# Side-chain swaps in a minibinder against a condensation domain-containing protein

The site on this condensation domain-containing protein posed a mixed chemical problem: a binder had to cover exposed hydrophobic side chains while accommodating charged and polar neighbours that are costly to take out of water.

Target sequence: MNDALTLHELAVPLTLDELAVPLRALRLLAADFGHLPAPCAHVSTIYPNQLKLSFHDGLTDFETWRDALGIAPDAVDCREQGGGQTRALSLTTDYAGAELRLVAYGDVLAPATAAGRDVR

Starting minibinder: SEYIRKKYKGFMSYLYKVKKEHPQFEKIVDAMISYTKRNYRLGAEYELEEGMDDFKELLEELLKRQ

A model of the two together, with the target as the first chain:
């Protein structure tokens, strides 16, 4: 039973109707949080229940959204990308029936963090 | 960047291996291949690397459930 259900859940959607849940979630976010910084919004045929918001202008907009959504800072996942040159912050929560995922990217400065003065 | 190019090549090899060895995942793996190639071609390095990490995690979970 679970294996059969898992296989069906992995099928790539054939129509836009199968993305209706994340699309409705996006409309509701716009209604509830329309004054917050605008994210890049993504829907996915690979993760068809997911609405992803990405933030490419630093980490401040991500933090603003995290706080507005009522998500504690310790729920944020942090991982390195770009061979240690980029830090990705992410969180996942349920919103309006969708899996809402937020991701932000910031540069990890060279390990001169002890001084932070030897760049330039 | 050379880091991204190396990671991309390794990940594409992994995807084709999964597709060959596990035909039941062909549809989702083909979607992952298309998405990953598109981001690579467009130079969308953040989306590319995030996607590769996410897809690997998803596929490893699916393979564990076999």
């Amino acid at each position: 039973m679970n294996d059969a259900l898992t296989l069906h859940e992995l099928a790539v959607p054939l129509t836009l109707d199968e993305l209706a849940v994340p699309l409705r979630a996006l409309r509701l976010l716009a209604a509830d949080f329309g004054h917050l910084p605008a994210p890049c919004a993504h829907v996915s045929t690979i993760y068809p229940n997911q609405l992803k918001l990405s933030f490419h202008d630093g980490l401040t907009d991500f933090e603003t959204w995290r706080d507005a959504l009522g998500i504690a800072p310790d729920a944020v996942d942090c991982r390195e990308q770009g061979g240690g040159q980029t830090r990705a912050l992410s969180l996942t929560t349920d919103y309006a029936g969708a899996e809402l995922r937020l991701v932000a990217y910031g540069d990890v400065l060279a390990p001169a963090t002890a001084a932070g003065r030897d760049v330039r | 960047s050379e880091y991204i190019r190396k990671k991309y090549k390794g990940f594409m090899s992994y995807l084709y291996k999964v597709k060959k060895e596990h035909p039941q995942f062909e549809k989702i793996v083909d979607a992952m291949i298309s998405y990953t190639k598109r981001n690579y071609r467009l130079g969308a390095e953040y989306e590319l690397e995030e996607g590769m990490d996410d897809f690997k995690e998803l596929l490893e979970e699916l393979l564990k459930r076999q």

All structures and outcomes here were computed from models of the interface, not measured. Each candidate was built from and compared with the parent sequence, meaning the best design up to that point.

1. Relative to the parent sequence, A31Q with L58E was predicted to bind worse. Binder A31 in helix 2 had rested against target I46, and binder L58 in helix 3 against target Y47. The candidate could not be placed reliably. Polar groups may have suited this hydrophobic loop poorly, but neither swap was isolated.

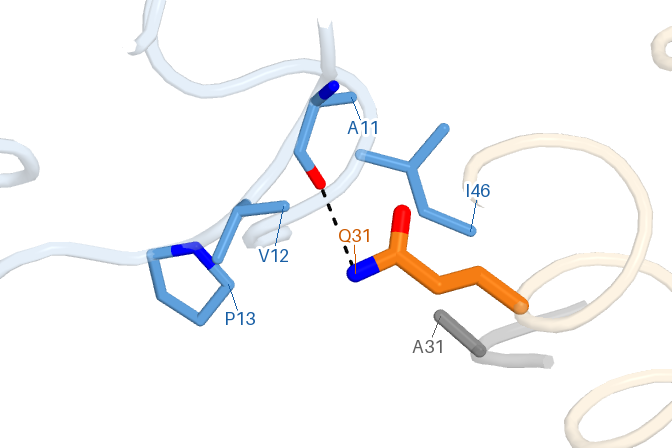
A31Q near target A11, V12, P13 and I46, with the old side chain gray, the new one orange and target residues blue. These views use one predicted model apiece and draw its polar contacts as dashes; the text follows the consensus of the predictions, so the two can differ.

2. The binder was modified through E50N, and its predicted affinity rose sharply. In helix 3, the glutamate had formed salt bridges with target K52 and R101 and a hydrogen bond with Y105. Asparagine instead made a backbone hydrogen bond with target R79, hydrogen-bonded to Q81 and lay against Y105. Binder E47 took up target K52 and Y105, suggesting that the shorter, neutral amide allowed a better polar network. E50N was carried forward.

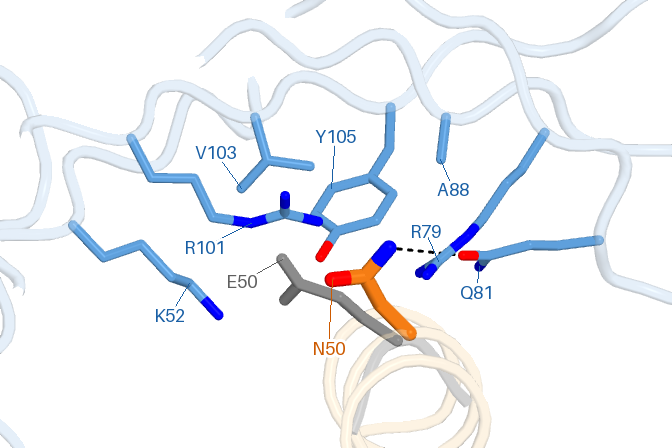
E50N with target K52, R79, Q81, R101 and Y105.

3. The E57W candidate was modelled as binding less tightly than the parent sequence. Binder E57 in helix 3 had paired with target R79, whereas tryptophan found no lasting partner, apparently giving up a salt bridge for nothing.

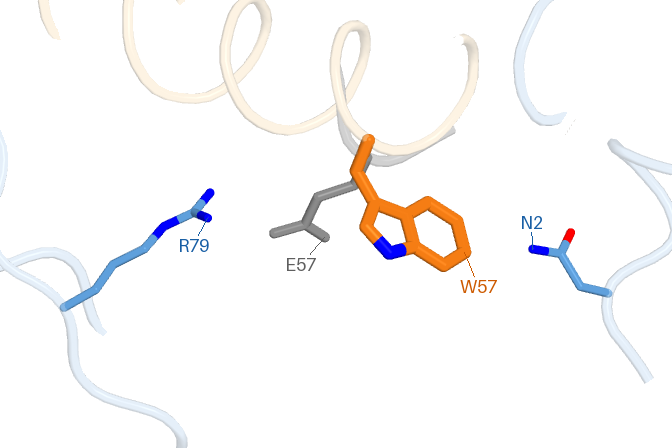
E57W with target N2 and R79.

4. Once the binder acquired E57D and E61W, the complex was expected to be far less stable. These helix 3 glutamates had contacted target R79 and L5, respectively. No dependable binding arrangement emerged, leaving it unclear whether the shorter acid or the bulky ring mattered more.

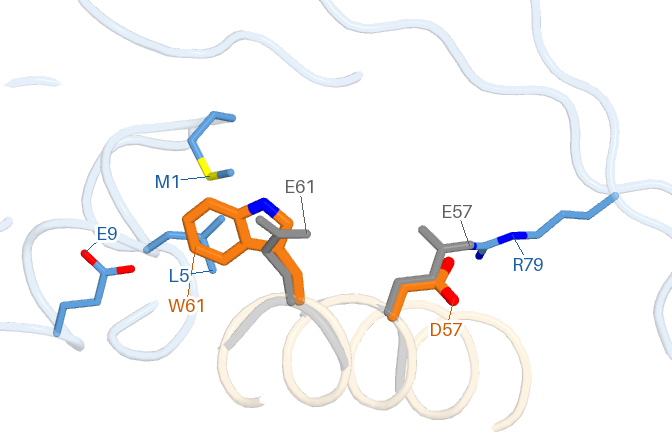
E57D and E61W laid onto the parent's pose, with target M1, L5, E9 and R79.

5. N50D, compared with the parent sequence, produced looser predicted binding. Aspartate kept contact with target Q81 and Y105 and traded a backbone hydrogen bond with R79 for a salt bridge. However, binder E47 lost target K52 and Y105. A negative charge at position 50 may have unsettled this nearby acid.

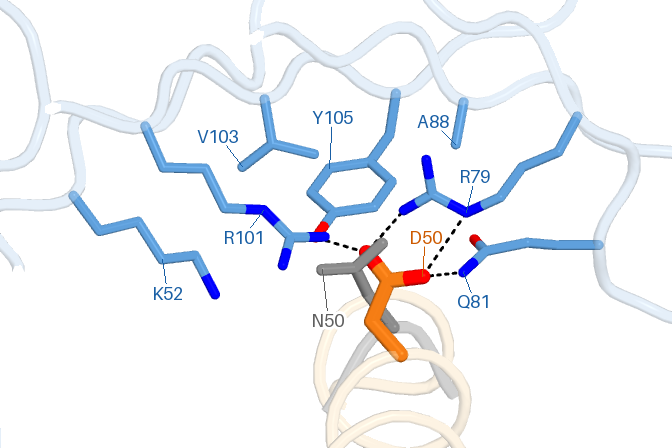
N50D with target K52, R79, Q81 and Y105.

6. Relative to the parent sequence, L58F was predicted to bind worse. Leucine had touched target L5 and Y47; phenylalanine touched L10 and Y47. The binder shifted, and its D54 lost a backbone hydrogen bond with target Y47, suggesting that the ring did not fit the original arrangement.

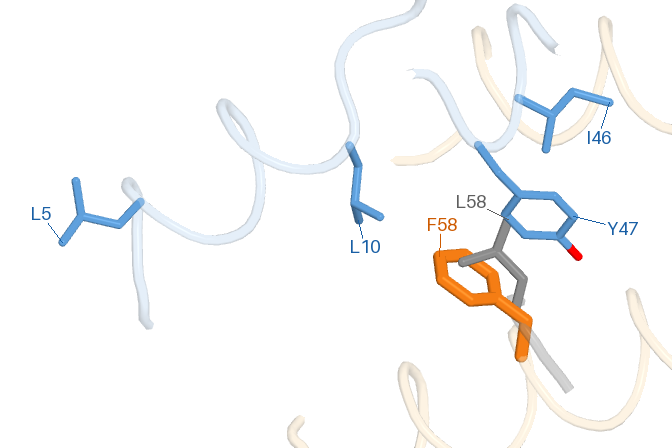
L58F with target L5, L10, I46 and Y47.

7. The binder was modified through E47D and L58K, both in helix 3, and its predicted affinity held roughly steady. Aspartate kept the hydrogen bond to target Y105 but lost K52 and H56, while binder N50 picked up target K52. Lysine lay against target I46 and Y47, its hydrocarbon stem perhaps standing in for leucine. Neither swap was kept.

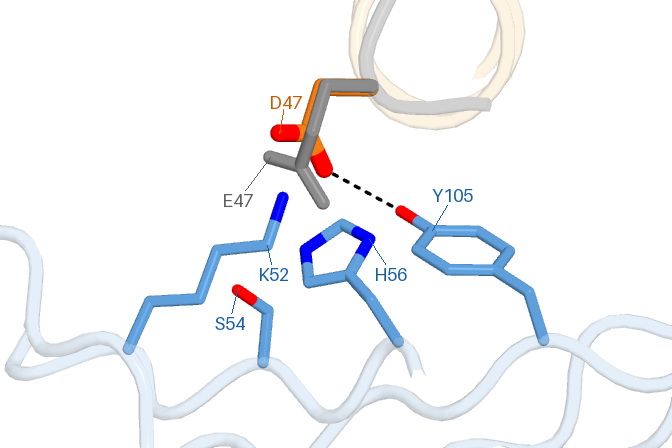
E47D with target K52, S54, H56 and Y105.

8. The F55V candidate was modelled as binding far less tightly. Binder F55 in helix 3 had covered target I46 and Y47, and with valine the binder had no convincing placement. The smaller side chain probably could not span that hydrophobic pair.

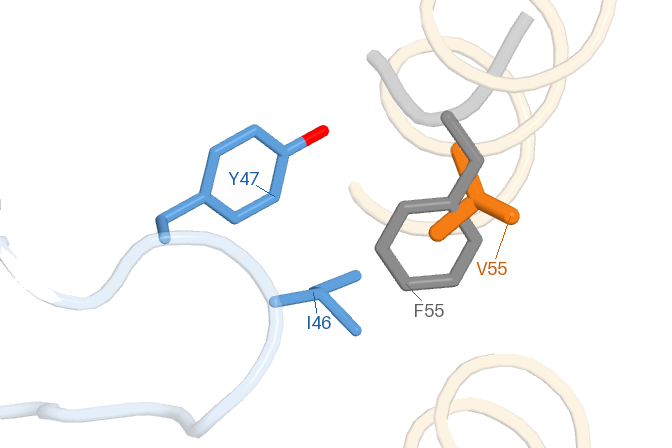
F55V with target I46 and Y47.

9. With Y46I in the binder, the complex was expected to be much less stable. This helix 3 tyrosine had lain across target T86 and Y105 and made a backbone hydrogen bond with Q81. Isoleucine retained only target Y105, with which binder E47 lost contact. A broad ring seemed to suit these strands better than a branched chain.

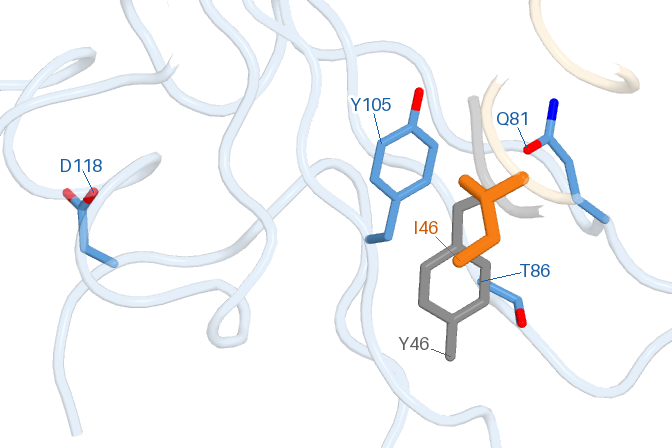
Y46I with target Q81, T86, Y105 and D118.

10. E47N, compared with the parent sequence, produced much looser predicted binding. Glutamate had engaged target K52, H56 and Y105; the new model was too uncertain to assign contacts. Since aspartate had been tolerated alongside L58K, negative charge may have mattered more here than length.

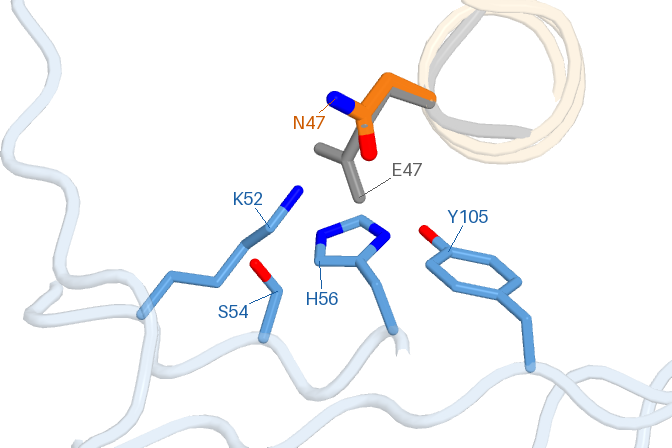
E47N laid onto the parent's pose, with target K52, S54, H56 and Y105.

11. Relative to the parent sequence, G43M with D54E was predicted to bind worse. Binder loop position 43 had no persistent target contact either way. In helix 3, the longer acid at 54 kept target Y47 and R101 but exchanged R79 for K52, while binder E47 lost its bridge to that lysine. The acids may have competed, although losing a flexible glycine could also have hurt.

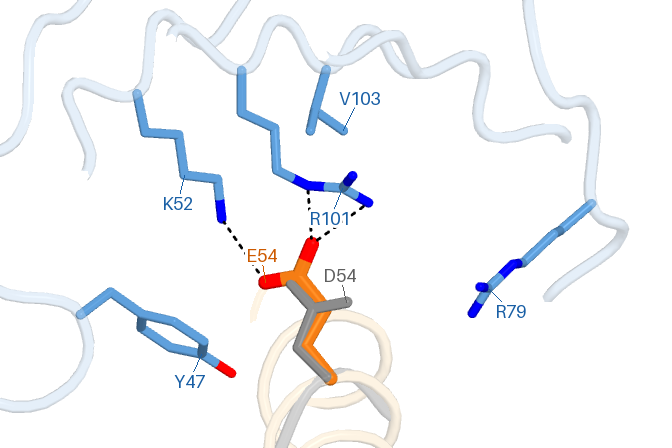
D54E with target Y47, K52, R79, R101 and V103.

12. Helix 2 was modified through K27Y and I28L, and the binder's predicted affinity rose. Lysine had reached only target P13, whereas tyrosine spread along A11, V12 and P13. Leucine preserved isoleucine's contacts with target H8 and I46. Wider coverage of a nonpolar loop was a plausible reason, though the gain belonged to the pair. Both swaps were carried forward.

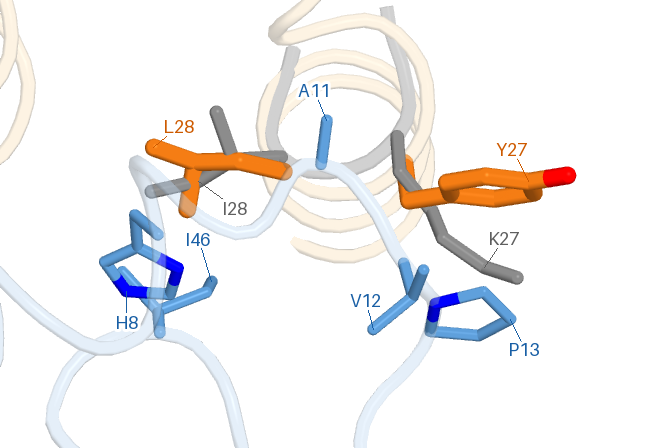
K27Y and I28L with target H8, A11, V12, P13 and I46.

13. The candidate bearing Y35E and E45I was modelled as binding more tightly. Binder position 35 in helix 2 went from grazing target I46 and K52 to grazing S44 and I46, and position 45 in helix 3 had no regular partner before or after. Binder N50 regained a backbone hydrogen bond with target R79, while binder E47 lost target K52 and Y105. These contacts did not clearly explain the gain. Both swaps joined the parent sequence.

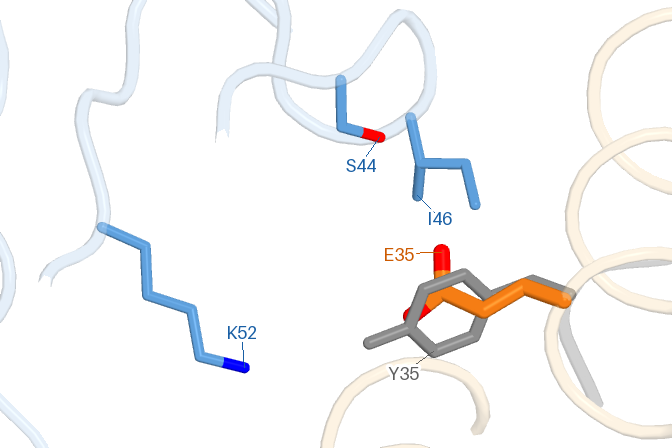
Y35E with target S44, I46 and K52.

14. Once the binder acquired A31Q and R65F, the complex was expected to be far less stable. Glutamine kept target I46 and added a hydrogen bond to T45. In helix 3, phenylalanine lost arginine's salt bridge with target E9 and its packing against L5. Binder Y27 also lost target A11, and binder F25 and L28 moved from target H8 to L10. Crowding at 31, the missing bridge, or both could have been responsible.

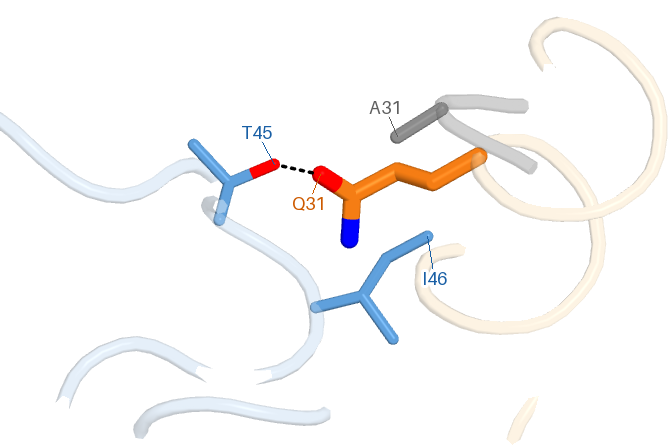
A31Q with target T45 and I46.

15. N50L, compared with the parent sequence, produced looser predicted binding. Leucine nestled against target V103 and Y105 but lacked the backbone hydrogen bond with R79, and binder D53 also lost that arginine. Removing charge at 50 was apparently not enough; a small polar group seemed to matter too.

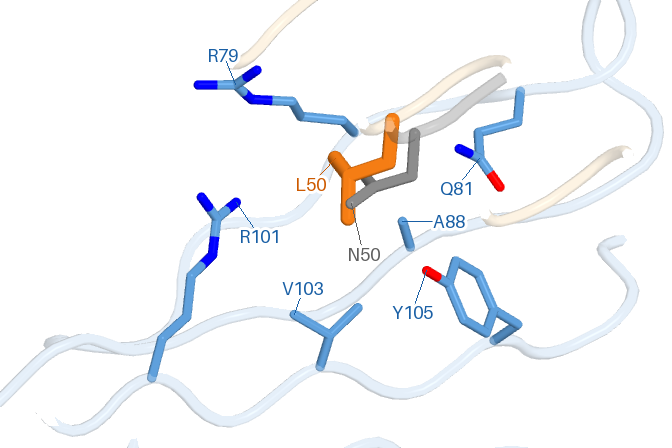
N50L with target R79, Q81, V103 and Y105.

16. Relative to the parent sequence, Q66F was predicted to bind worse. The binder's terminal glutamine had only brushed target E9, while phenylalanine reached L7 and L10. Binder F25 and L28 lost target H8, and binder E61 lost target L5, so the new packing probably displaced more useful contacts.

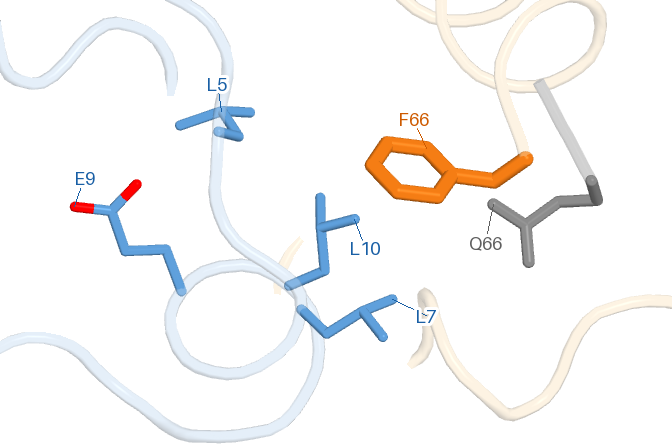
Q66F with target L5, L7, E9 and L10.

17. Helix 3 was modified through F55R and L62K, and the binder's predicted affinity fell steeply. Arginine kept target I46 but lost Y47. Where leucine had touched target L5, H8 and E9, lysine held only H8, albeit with a hydrogen bond. Both swaps put charge into hydrophobic packing positions, and either could have driven the loss.

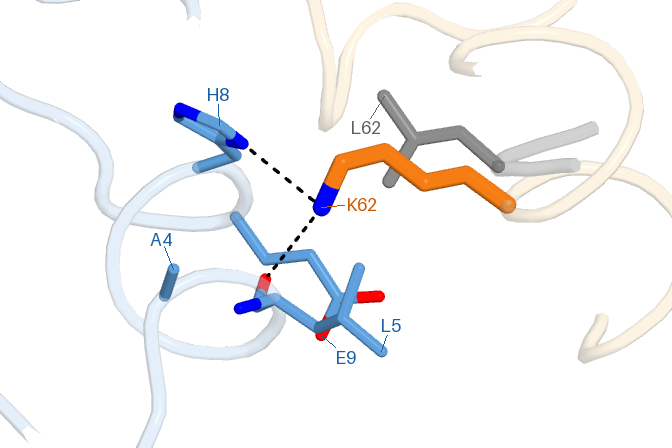
L62K with target A4, L5, H8 and E9.

The best design overall was candidate 13, which carried K27Y, I28L, Y35E, E45I and E50N. Its interface was confidently modelled, and it was predicted to bind far better than the starting sequence.

Final sequence: SEYIRKKYKGFMSYLYKVKKEHPQFEYLVDAMISETKRNYRLGAIYELENGMDDFKELLEELLKRQ

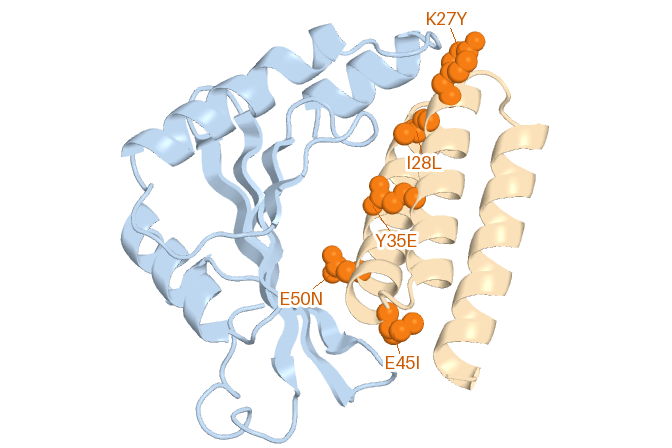
The whole final complex, with the target pale blue, the binder pale orange and side chains that differ from the start as orange spheres.

The predictions favored a binder that covered target I46 and Y47 with nonpolar side chains: a large ring at binder position 55, leucine at 58, and L28, A31 and M32 from helix 2. Against the target's strands, they favored an aromatic residue at binder position 46, a small neutral amide at 50, and acids at 47, 54 and 57. Near the target's N-terminus, they favored binder Y27 together with L28, and retaining L62 and R65, although this evidence came from paired swaps. They argued against an acid or leucine at binder position 50, removing the charge at 47, losing the rings at 46 or 55, and adding aromatic bulk at 57, 58 or 66.